Target, the SAV-6107-like HEPN domain-containing protein from Corynebacterium bovis: MAGPAAWTGDRRTRRKKDGVTDMTAQVRVMRRRGKVGPAAFLDEAERLLEASRTAASRDDAVVFAYRAACRAAGALIESARDGRRRMPAGSAWSRLRALLPEKEMWARRFEAHARFTNRVELGLERGLGDEAVAEVYRDACLLVDDARGECGYLPVVA

Starting minibinder: MIDFVYIEPFPEFSGAVEIILYMLGDRVSDEEELERLIEVIEEELRFEEPGSPAYRVLREALREARRRLREARA

Predicted starting complex, target first:
């Protein structure tokens, strides 16, 4: 998906990954060290929050923030499952709700953010305002912080 | 059938490919959204080598999006 007329360095082409250049090494770490799952999810979530904060466009900022929240959900899901429960079906939010019913409010919030972000990525949301982006970003930060607390990890020092 | 729900990073995917997969995992089913998603998937396929992991996943994503579009129009 090419941006309208903006050329922001890499021209928003998908050929360049979002700043991650060594995906092969990252894959091997994750595949071979499943026991670092929650920590790996949270590290990636922090990277995506940074990408959101420094994004060149509001569209990118909101998408990065939503992806960070998905990673935080992944951390919570893997921590709660701990190899003892079958992976529930459905989206990250359906899985979060099934494994951690007390996170229902987060699941509902991010299902709404998912619909909004999906429309942004598809070019169906016009005139994205700072408030809309900030809401998704703030909620993503809060979920990452919540996931860190639940998984027993300290916040990453930037 | 590919499980389009993501908890883990895909090792060889661009951000655009990952977002496509999240959208399918989030149960996008509206006709307008599916029409746009199909266009996005088709464009991303033009940047992938046939046989690559991303290419195969995008082919499956396209099949699923088209299936959902048929259901939305029925």
């Amino acid at each position: 998906m090419a941006g309208p007329a903006a050329w922001t360095g890499d021209r928003r082409t998908r050929r360049k990954k979002d700043g991650v250049t060594d995906m092969t090494a990252q894959v091997r770490v994750m595949r071979r060290r499943g026991k670092v799952g929650p920590a790996a999810f949270l590290d990636e979530a922090e990277r995506l929050l940074e990408a959101s904060r420094t994004a060149a466009s509001r569209d990118d900022a909101v998408v990065f923030a939503y992806r960070a929240a998905c990673r935080a959900a992944g951390a919570l899901i893997e921590s709660a499952r701990d190899g003892r429960r079958r992976m529930p079906a459905g989206s990250a939010w359906s899985r979060l709700r099934a494994l951690l019913p007390e996170k229902e409010m987060w699941a509902r919030r991010f299902e709404a953010h998912a619909r909004f972000t999906n429309r942004v990525e598809l070019g169906l949301e016009r005139g994205l305002g700072d408030e809309a982006v900030a809401e998704v970003y703030r909620d993503a930060c809060l979920l990452v912080d919540d996931a860190r607390g639940e998984c027993g990890y300290l916040p990453v020092v930037a | 059938m590919i499980d389009f729900v993501y908890i883990e990073p895909f090792p060889e995917f661009s951000g655009a490919v990952e977002i496509i997969l999240y959208m399918l995992g989030d149960r996008v089913s509206d006709e307008e959204e599916l029409e746009r998603l199909i266009e996005v998937i088709e464009e991303e396929l033009r940047f992938e080598e046939p046989g690559s992991p991303a290419y195969r996943v995008l082919r499956e994503a396209l099949r699923e999006a088209r299936r959902r579009l048929r259901e939305a129009r029925a």

All structures and effects here come from comparing computed models of the complex, not from measurement.

## Variant 1: S14G/E18R/S29L

If we introduce S14G/E18R/S29L, we see much looser predicted binding. The binder's E18 forms salt bridges with target R67 and R71, while its S14 and S29 make little or no contact. The variant cannot be placed reliably, possibly because the new arginine repels that pair. The start remains the working design.

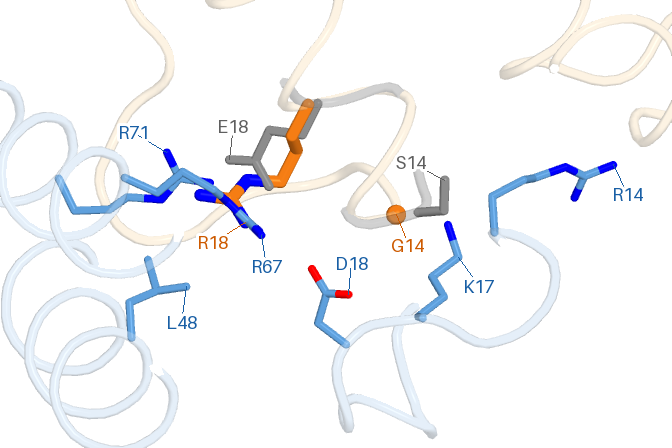
E18R and S14G overlaid on the earlier pose near target R14, R67 and R71, with old side chains gray, new ones orange and target residues blue. The close-ups each come from a single predicted structure, whose polar contacts are dashed; the discussion ignores those that don't recur across predictions.

## Variant 2: V5H/G15Y/L37S

For V5H/G15Y/L37S, the model expects binding to fall sharply. Binder V5 rests against target G90, S91, A92 and R95, and binder L37 against target L122. Making both more polar may explain why no dependable arrangement emerges.

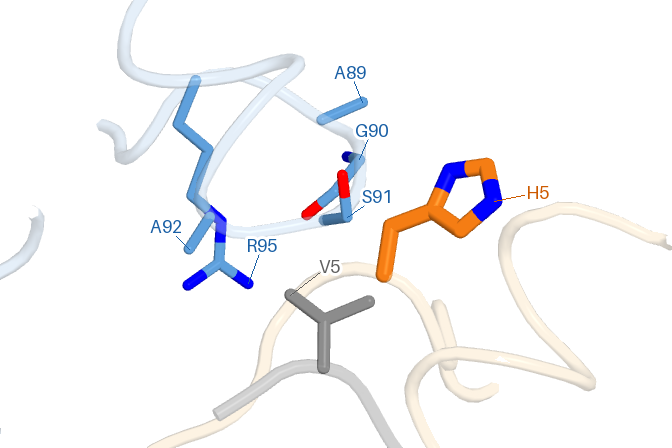
V5H beside target G90, S91, A92 and R95.

## Variant 3: S14N/E18Y

S14N/E18Y is expected to weaken binding. Tyrosine cannot reproduce the glutamate's charge pairing with target R67 and R71. That is a plausible cost, though the variant's position is too uncertain to show new contacts.

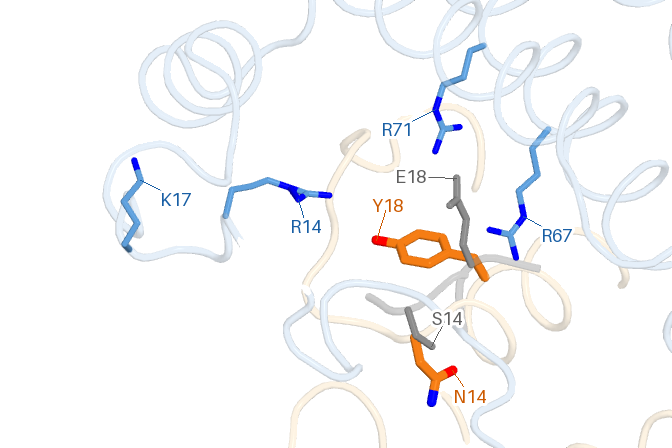
E18Y and S14N near target R14, K17, R67 and R71.

## Variant 4: D3E/M23Q

With D3E/M23Q, we see far looser modelled binding. Binder D3 pairs with target R95, and binder M23 lies against target N118, E121 and L122. The variant has no clear placement. D3E keeps its charge, so losing the hydrophobic methionine seems the likelier cause, but neither change is tested alone.

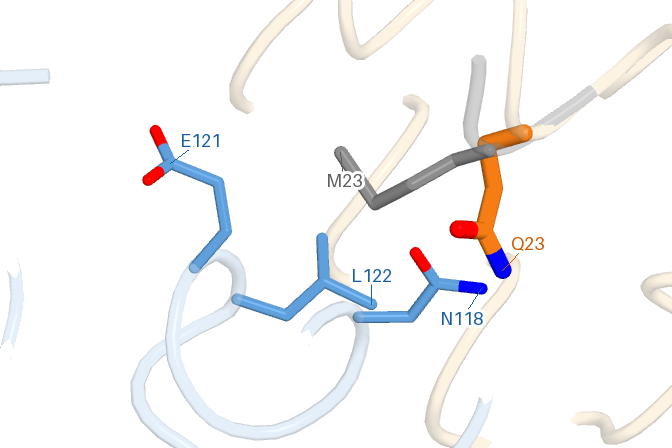
M23Q overlaid on the earlier pose, with target N118, E121 and L122.

## Variant 5: V5W/I7P/E33A

For V5W/I7P/E33A, the model expects binding to rise. In the binder's N-terminal loop, W5 meets target A92 and R95, where a broad ring may suit the flat end of the arginine. Binder P7 only grazes target F41 and G74, which isoleucine contacts more fully.

E33A removes a salt bridge to target R119, but the binder shifts and its D30 and E32 both take up that partner. All three changes enter the working design.

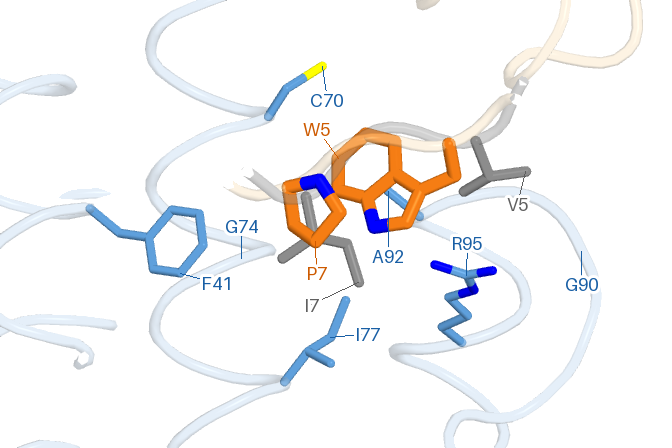
V5W and I7P among target F41, G74, A92 and R95.

## Variant 6: D26Y/R36K/L37F

D26Y/R36K/L37F is expected to weaken binding greatly. Binder D26 hydrogen-bonds to target Y66, while binder R36 and L37 meet target L122, the arginine bonding to its backbone. The variant finds no convincing fit, perhaps because the new rings crowd these sites.

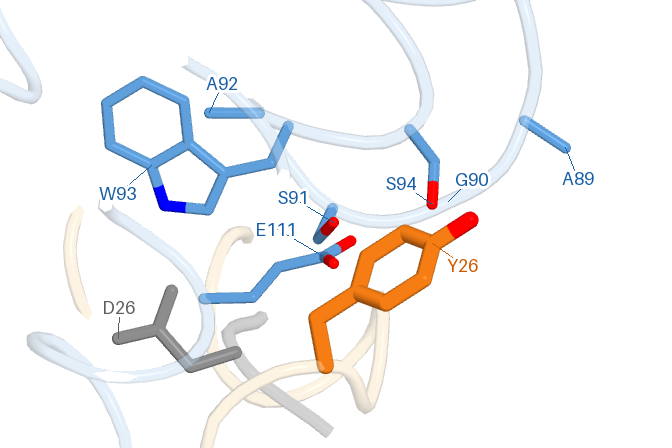
D26Y overlaid on the earlier pose near target S91, W93, S94 and E111.

## Variant 7: Y22E/E49M

If we introduce Y22E/E49M, predicted binding becomes much looser. Y22, in the binder's first helix, lies against target R67 and C70 and hydrogen-bonds to R71; binder E49 has no lasting contact. The placement becomes unreliable, suggesting that a negative charge cannot replace the ring, even among arginines.

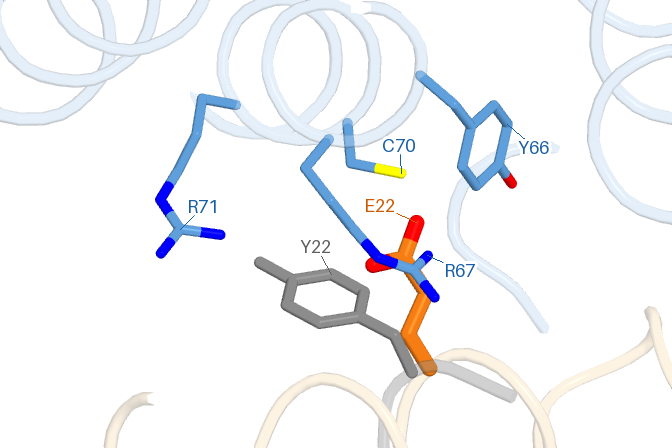
Y22E overlaid on the earlier pose, with target Y66, R67, C70 and R71.

## Variant 8: W5F/P7Y/G25L

For W5F/P7Y/G25L, the model expects a steep fall in binding. The binder's smaller F5 loses target A92 and only brushes R95. In the shifted complex, binder Y7 reaches target F41 and bonds through its backbone to R71, but binder P9 leaves that phenylalanine and L25 adds little. Reduced coverage at position 5 may outweigh the gains.

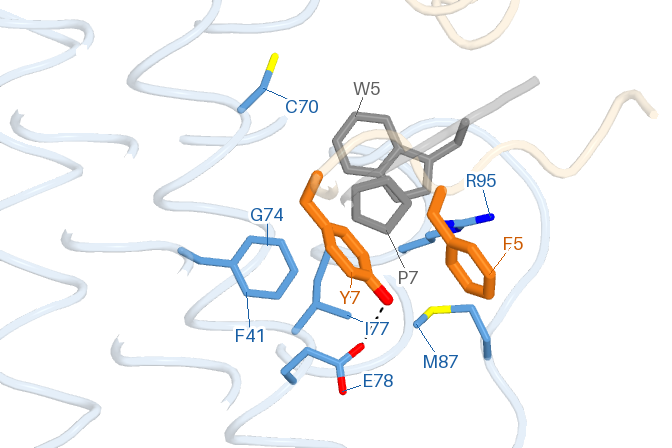
P7Y and W5F near target F41, M87 and R95, with the old binder overlaid on the new pose.

## Variant 9: P7I/I19S/D26N

P7I/I19S/D26N is expected to improve binding. Binder I7 regains target F41 and G74 and adds a backbone hydrogen bond to R71. Where binder I19 simply leans on target E121, serine hydrogen-bonds to both E121 and R67, which may better suit these charged neighbors. Binder N26 keeps the bond to target Y66 and adds one to N118.

The binder also moves, bringing its S19, I20 and E44 against target W7. The changes carry forward together, with their separate shares unknown.

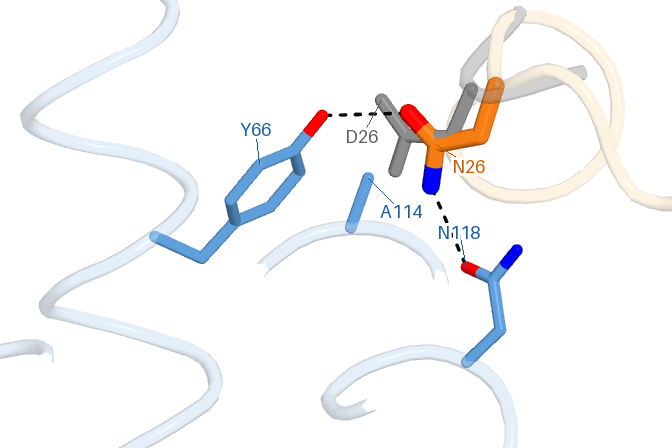
D26N with target Y66, A114 and N118, the old binder overlaid on the new pose.

## Variant 10: P9D/F13Y/M23Q

With P9D/F13Y/M23Q, we see much looser computed binding. Binder M23 spans target W7, N118, E121 and L122, whereas glutamine keeps only L122. P9D gives up target R71, and binder A16 and S19 slip off target W7. As in variant 4, this suggests a preference for a hydrophobic side chain at position 23.

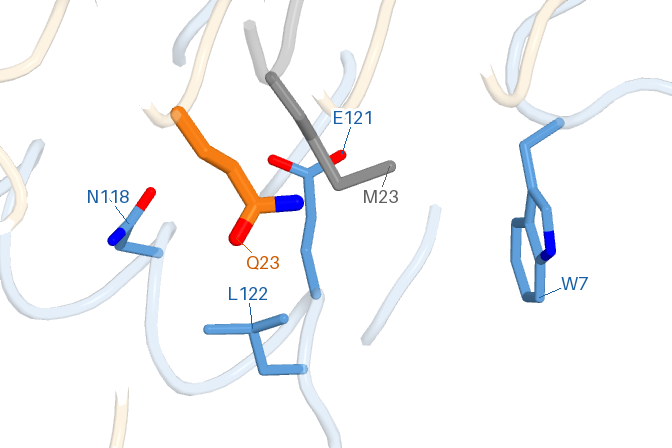
M23Q beside target W7, N118, E121 and L122.

## Variant 11: W5T/A16T/E48Q

For W5T/A16T/E48Q, the model expects binding to drop substantially. Binder T5 gains a hydrogen bond to the backbone of target G90 but loses A92 and R95. Binder positions 16 and 44 both come away from target W7. The new bond probably cannot repay the lost packing.

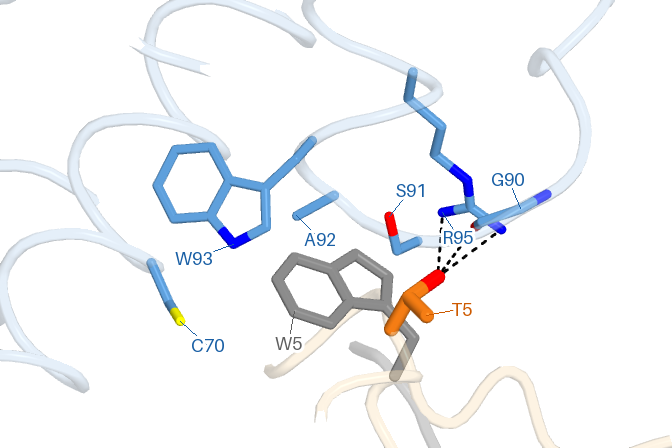
W5T beside target G90, S91, A92 and R95.

## Variant 12: F10L/E12I/Y22I

F10L/E12I/Y22I is expected to weaken binding severely. Binder F10 and E12 hardly engage the target in the working design, so suspicion falls on Y22I, which removes the ring contacting target R67, C70 and R71. The new complex is too uncertain to confirm this.

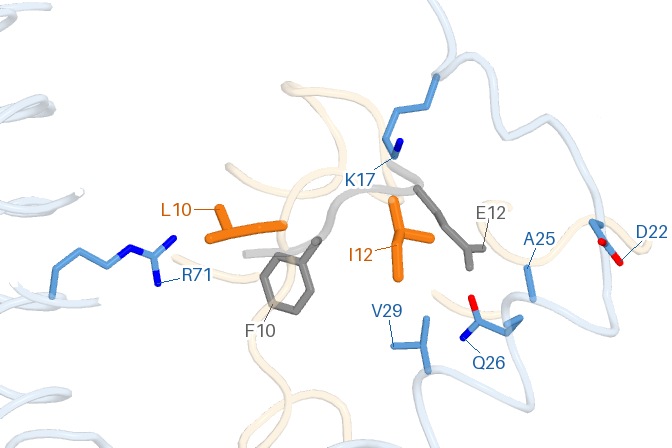
E12I and F10L overlaid on the earlier pose near target Q26, V29 and R71.

## Variant 13: D3Q/D30W/S52N

If we introduce D3Q/D30W/S52N, we see far looser predicted binding. Binder D3 and D30 form salt bridges with target R95 and R119, respectively, while binder S52 has no stable partner. Removing both charges may be why the variant lacks a well-defined position.

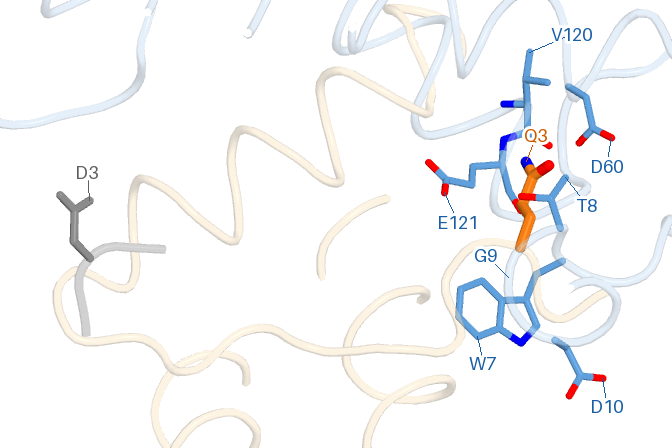
D3Q overlaid on the earlier pose, with target W7, D10, D60 and E121.

## Variant 14: E8A/Y22W

For E8A/Y22W, the model expects binding to rise. Binder W22 keeps target R67 and C70 and trades tyrosine's hydrogen bond to R71 for packing against it. The larger ring plausibly offers both arginines more surface. E8A removes only faint contacts, though it may also contribute. Both changes join the working design.

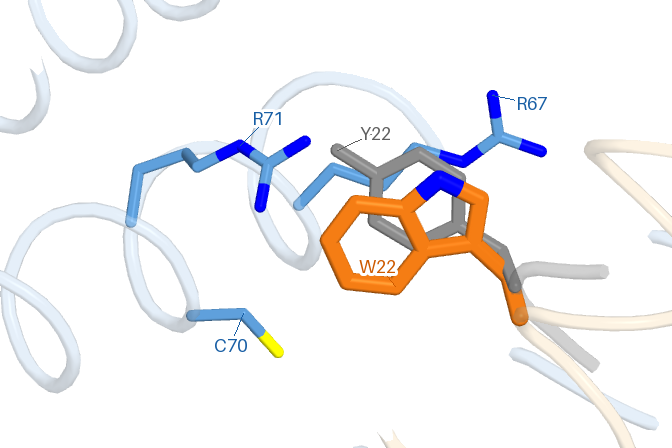
Y22W against target R67, C70 and R71.

## Variant 15: S19T/E32D/F47Y

S19T/E32D/F47Y is expected to weaken binding greatly. Binder T19 lacks serine's hydrogen bonds to target R67 and E121. The shorter binder D32 keeps target R119 but loses L124, and F47Y moves the ring from target R11 to G3 and R14. These losses apparently outweigh gains such as a salt bridge between binder D30 and target R115.

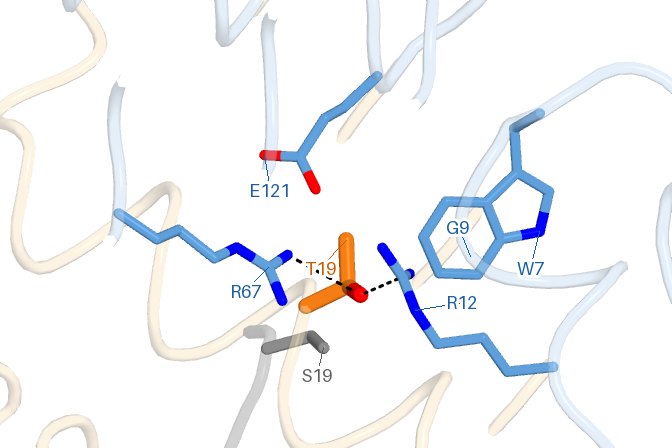
S19T near target W7, R67 and E121.

## Variant 16: F10P/W22Y/V40L

With F10P/W22Y/V40L, modelled binding is much looser. In the working design, binder F10 now sits against target V36, A40, E44 and R71, and binder V40 against target W7. Neither replacement holds a contact, and binder Y22 misses target R71. The first helix also shifts off target W7, so the cost is probably shared.

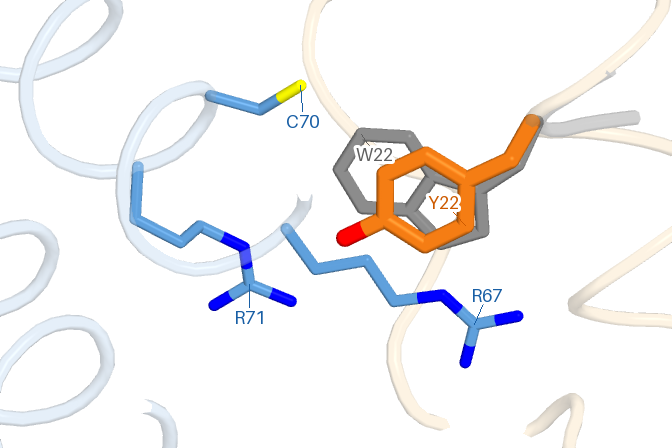
W22Y against target R67, C70 and R71.

## Variant 17: F10S/E32I

For F10S/E32I, the model expects binding to fall sharply. Serine keeps none of binder F10's contacts. Binder I32 still touches target L124 but cannot pair with R119, and binder R36 leaves that leucine. Either the missing ring or the missing charge could be responsible.

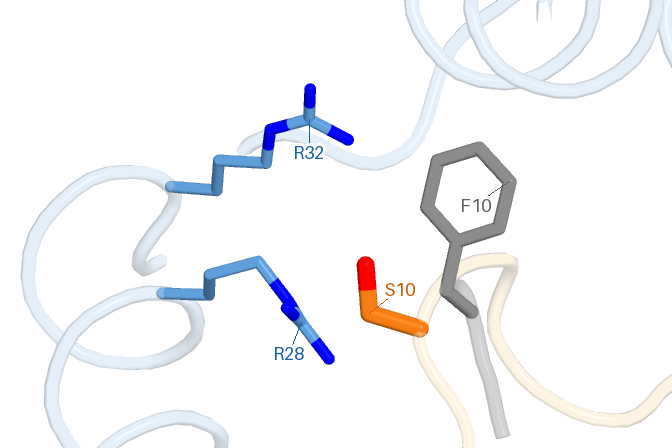
F10S near target R28 and R32, with the old binder overlaid on the new pose.

## Final design

Variant 14 is the best overall and is predicted to bind far better than the start. It carries V5W/E8A/I19S/Y22W/D26N/E33A.

Sequence: MIDFWYIAPFPEFSGAVESILWMLGNRVSDEEALERLIEVIEEELRFEEPGSPAYRVLREALREARRRLREARA

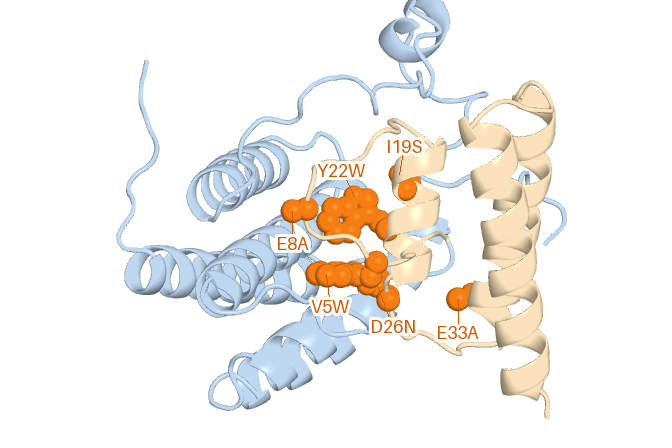
The final complex, with the target pale blue, the binder pale orange and side chains that differ from the start as orange spheres.

## What the target wants

Because every variant combines changes, preferences at single positions are inferences. The predictions favor large aromatic side chains beside the target's arginines: binder W5 at target R95, binder W22 at target R67 and R71, and binder F10 at target R71. They also favor hydrophobic cover for target W7 and L122, supplied by binder M23 along with A16, I20, L37 and V40.

Among polar contacts, they favor compact hydrogen-bonding groups: binder S19 for target R67 and E121, and binder N26 for target Y66 and N118. Acidic residues suit binder position 3, facing target R95, and positions 30 and 32, facing target R119.

The predictions argue against shrinking the binder's rings at 5, 10 and 22, making 23 polar, putting bulk at 26 or removing those acidic groups. Even a conservative change such as S19T may cost hydrogen bonds.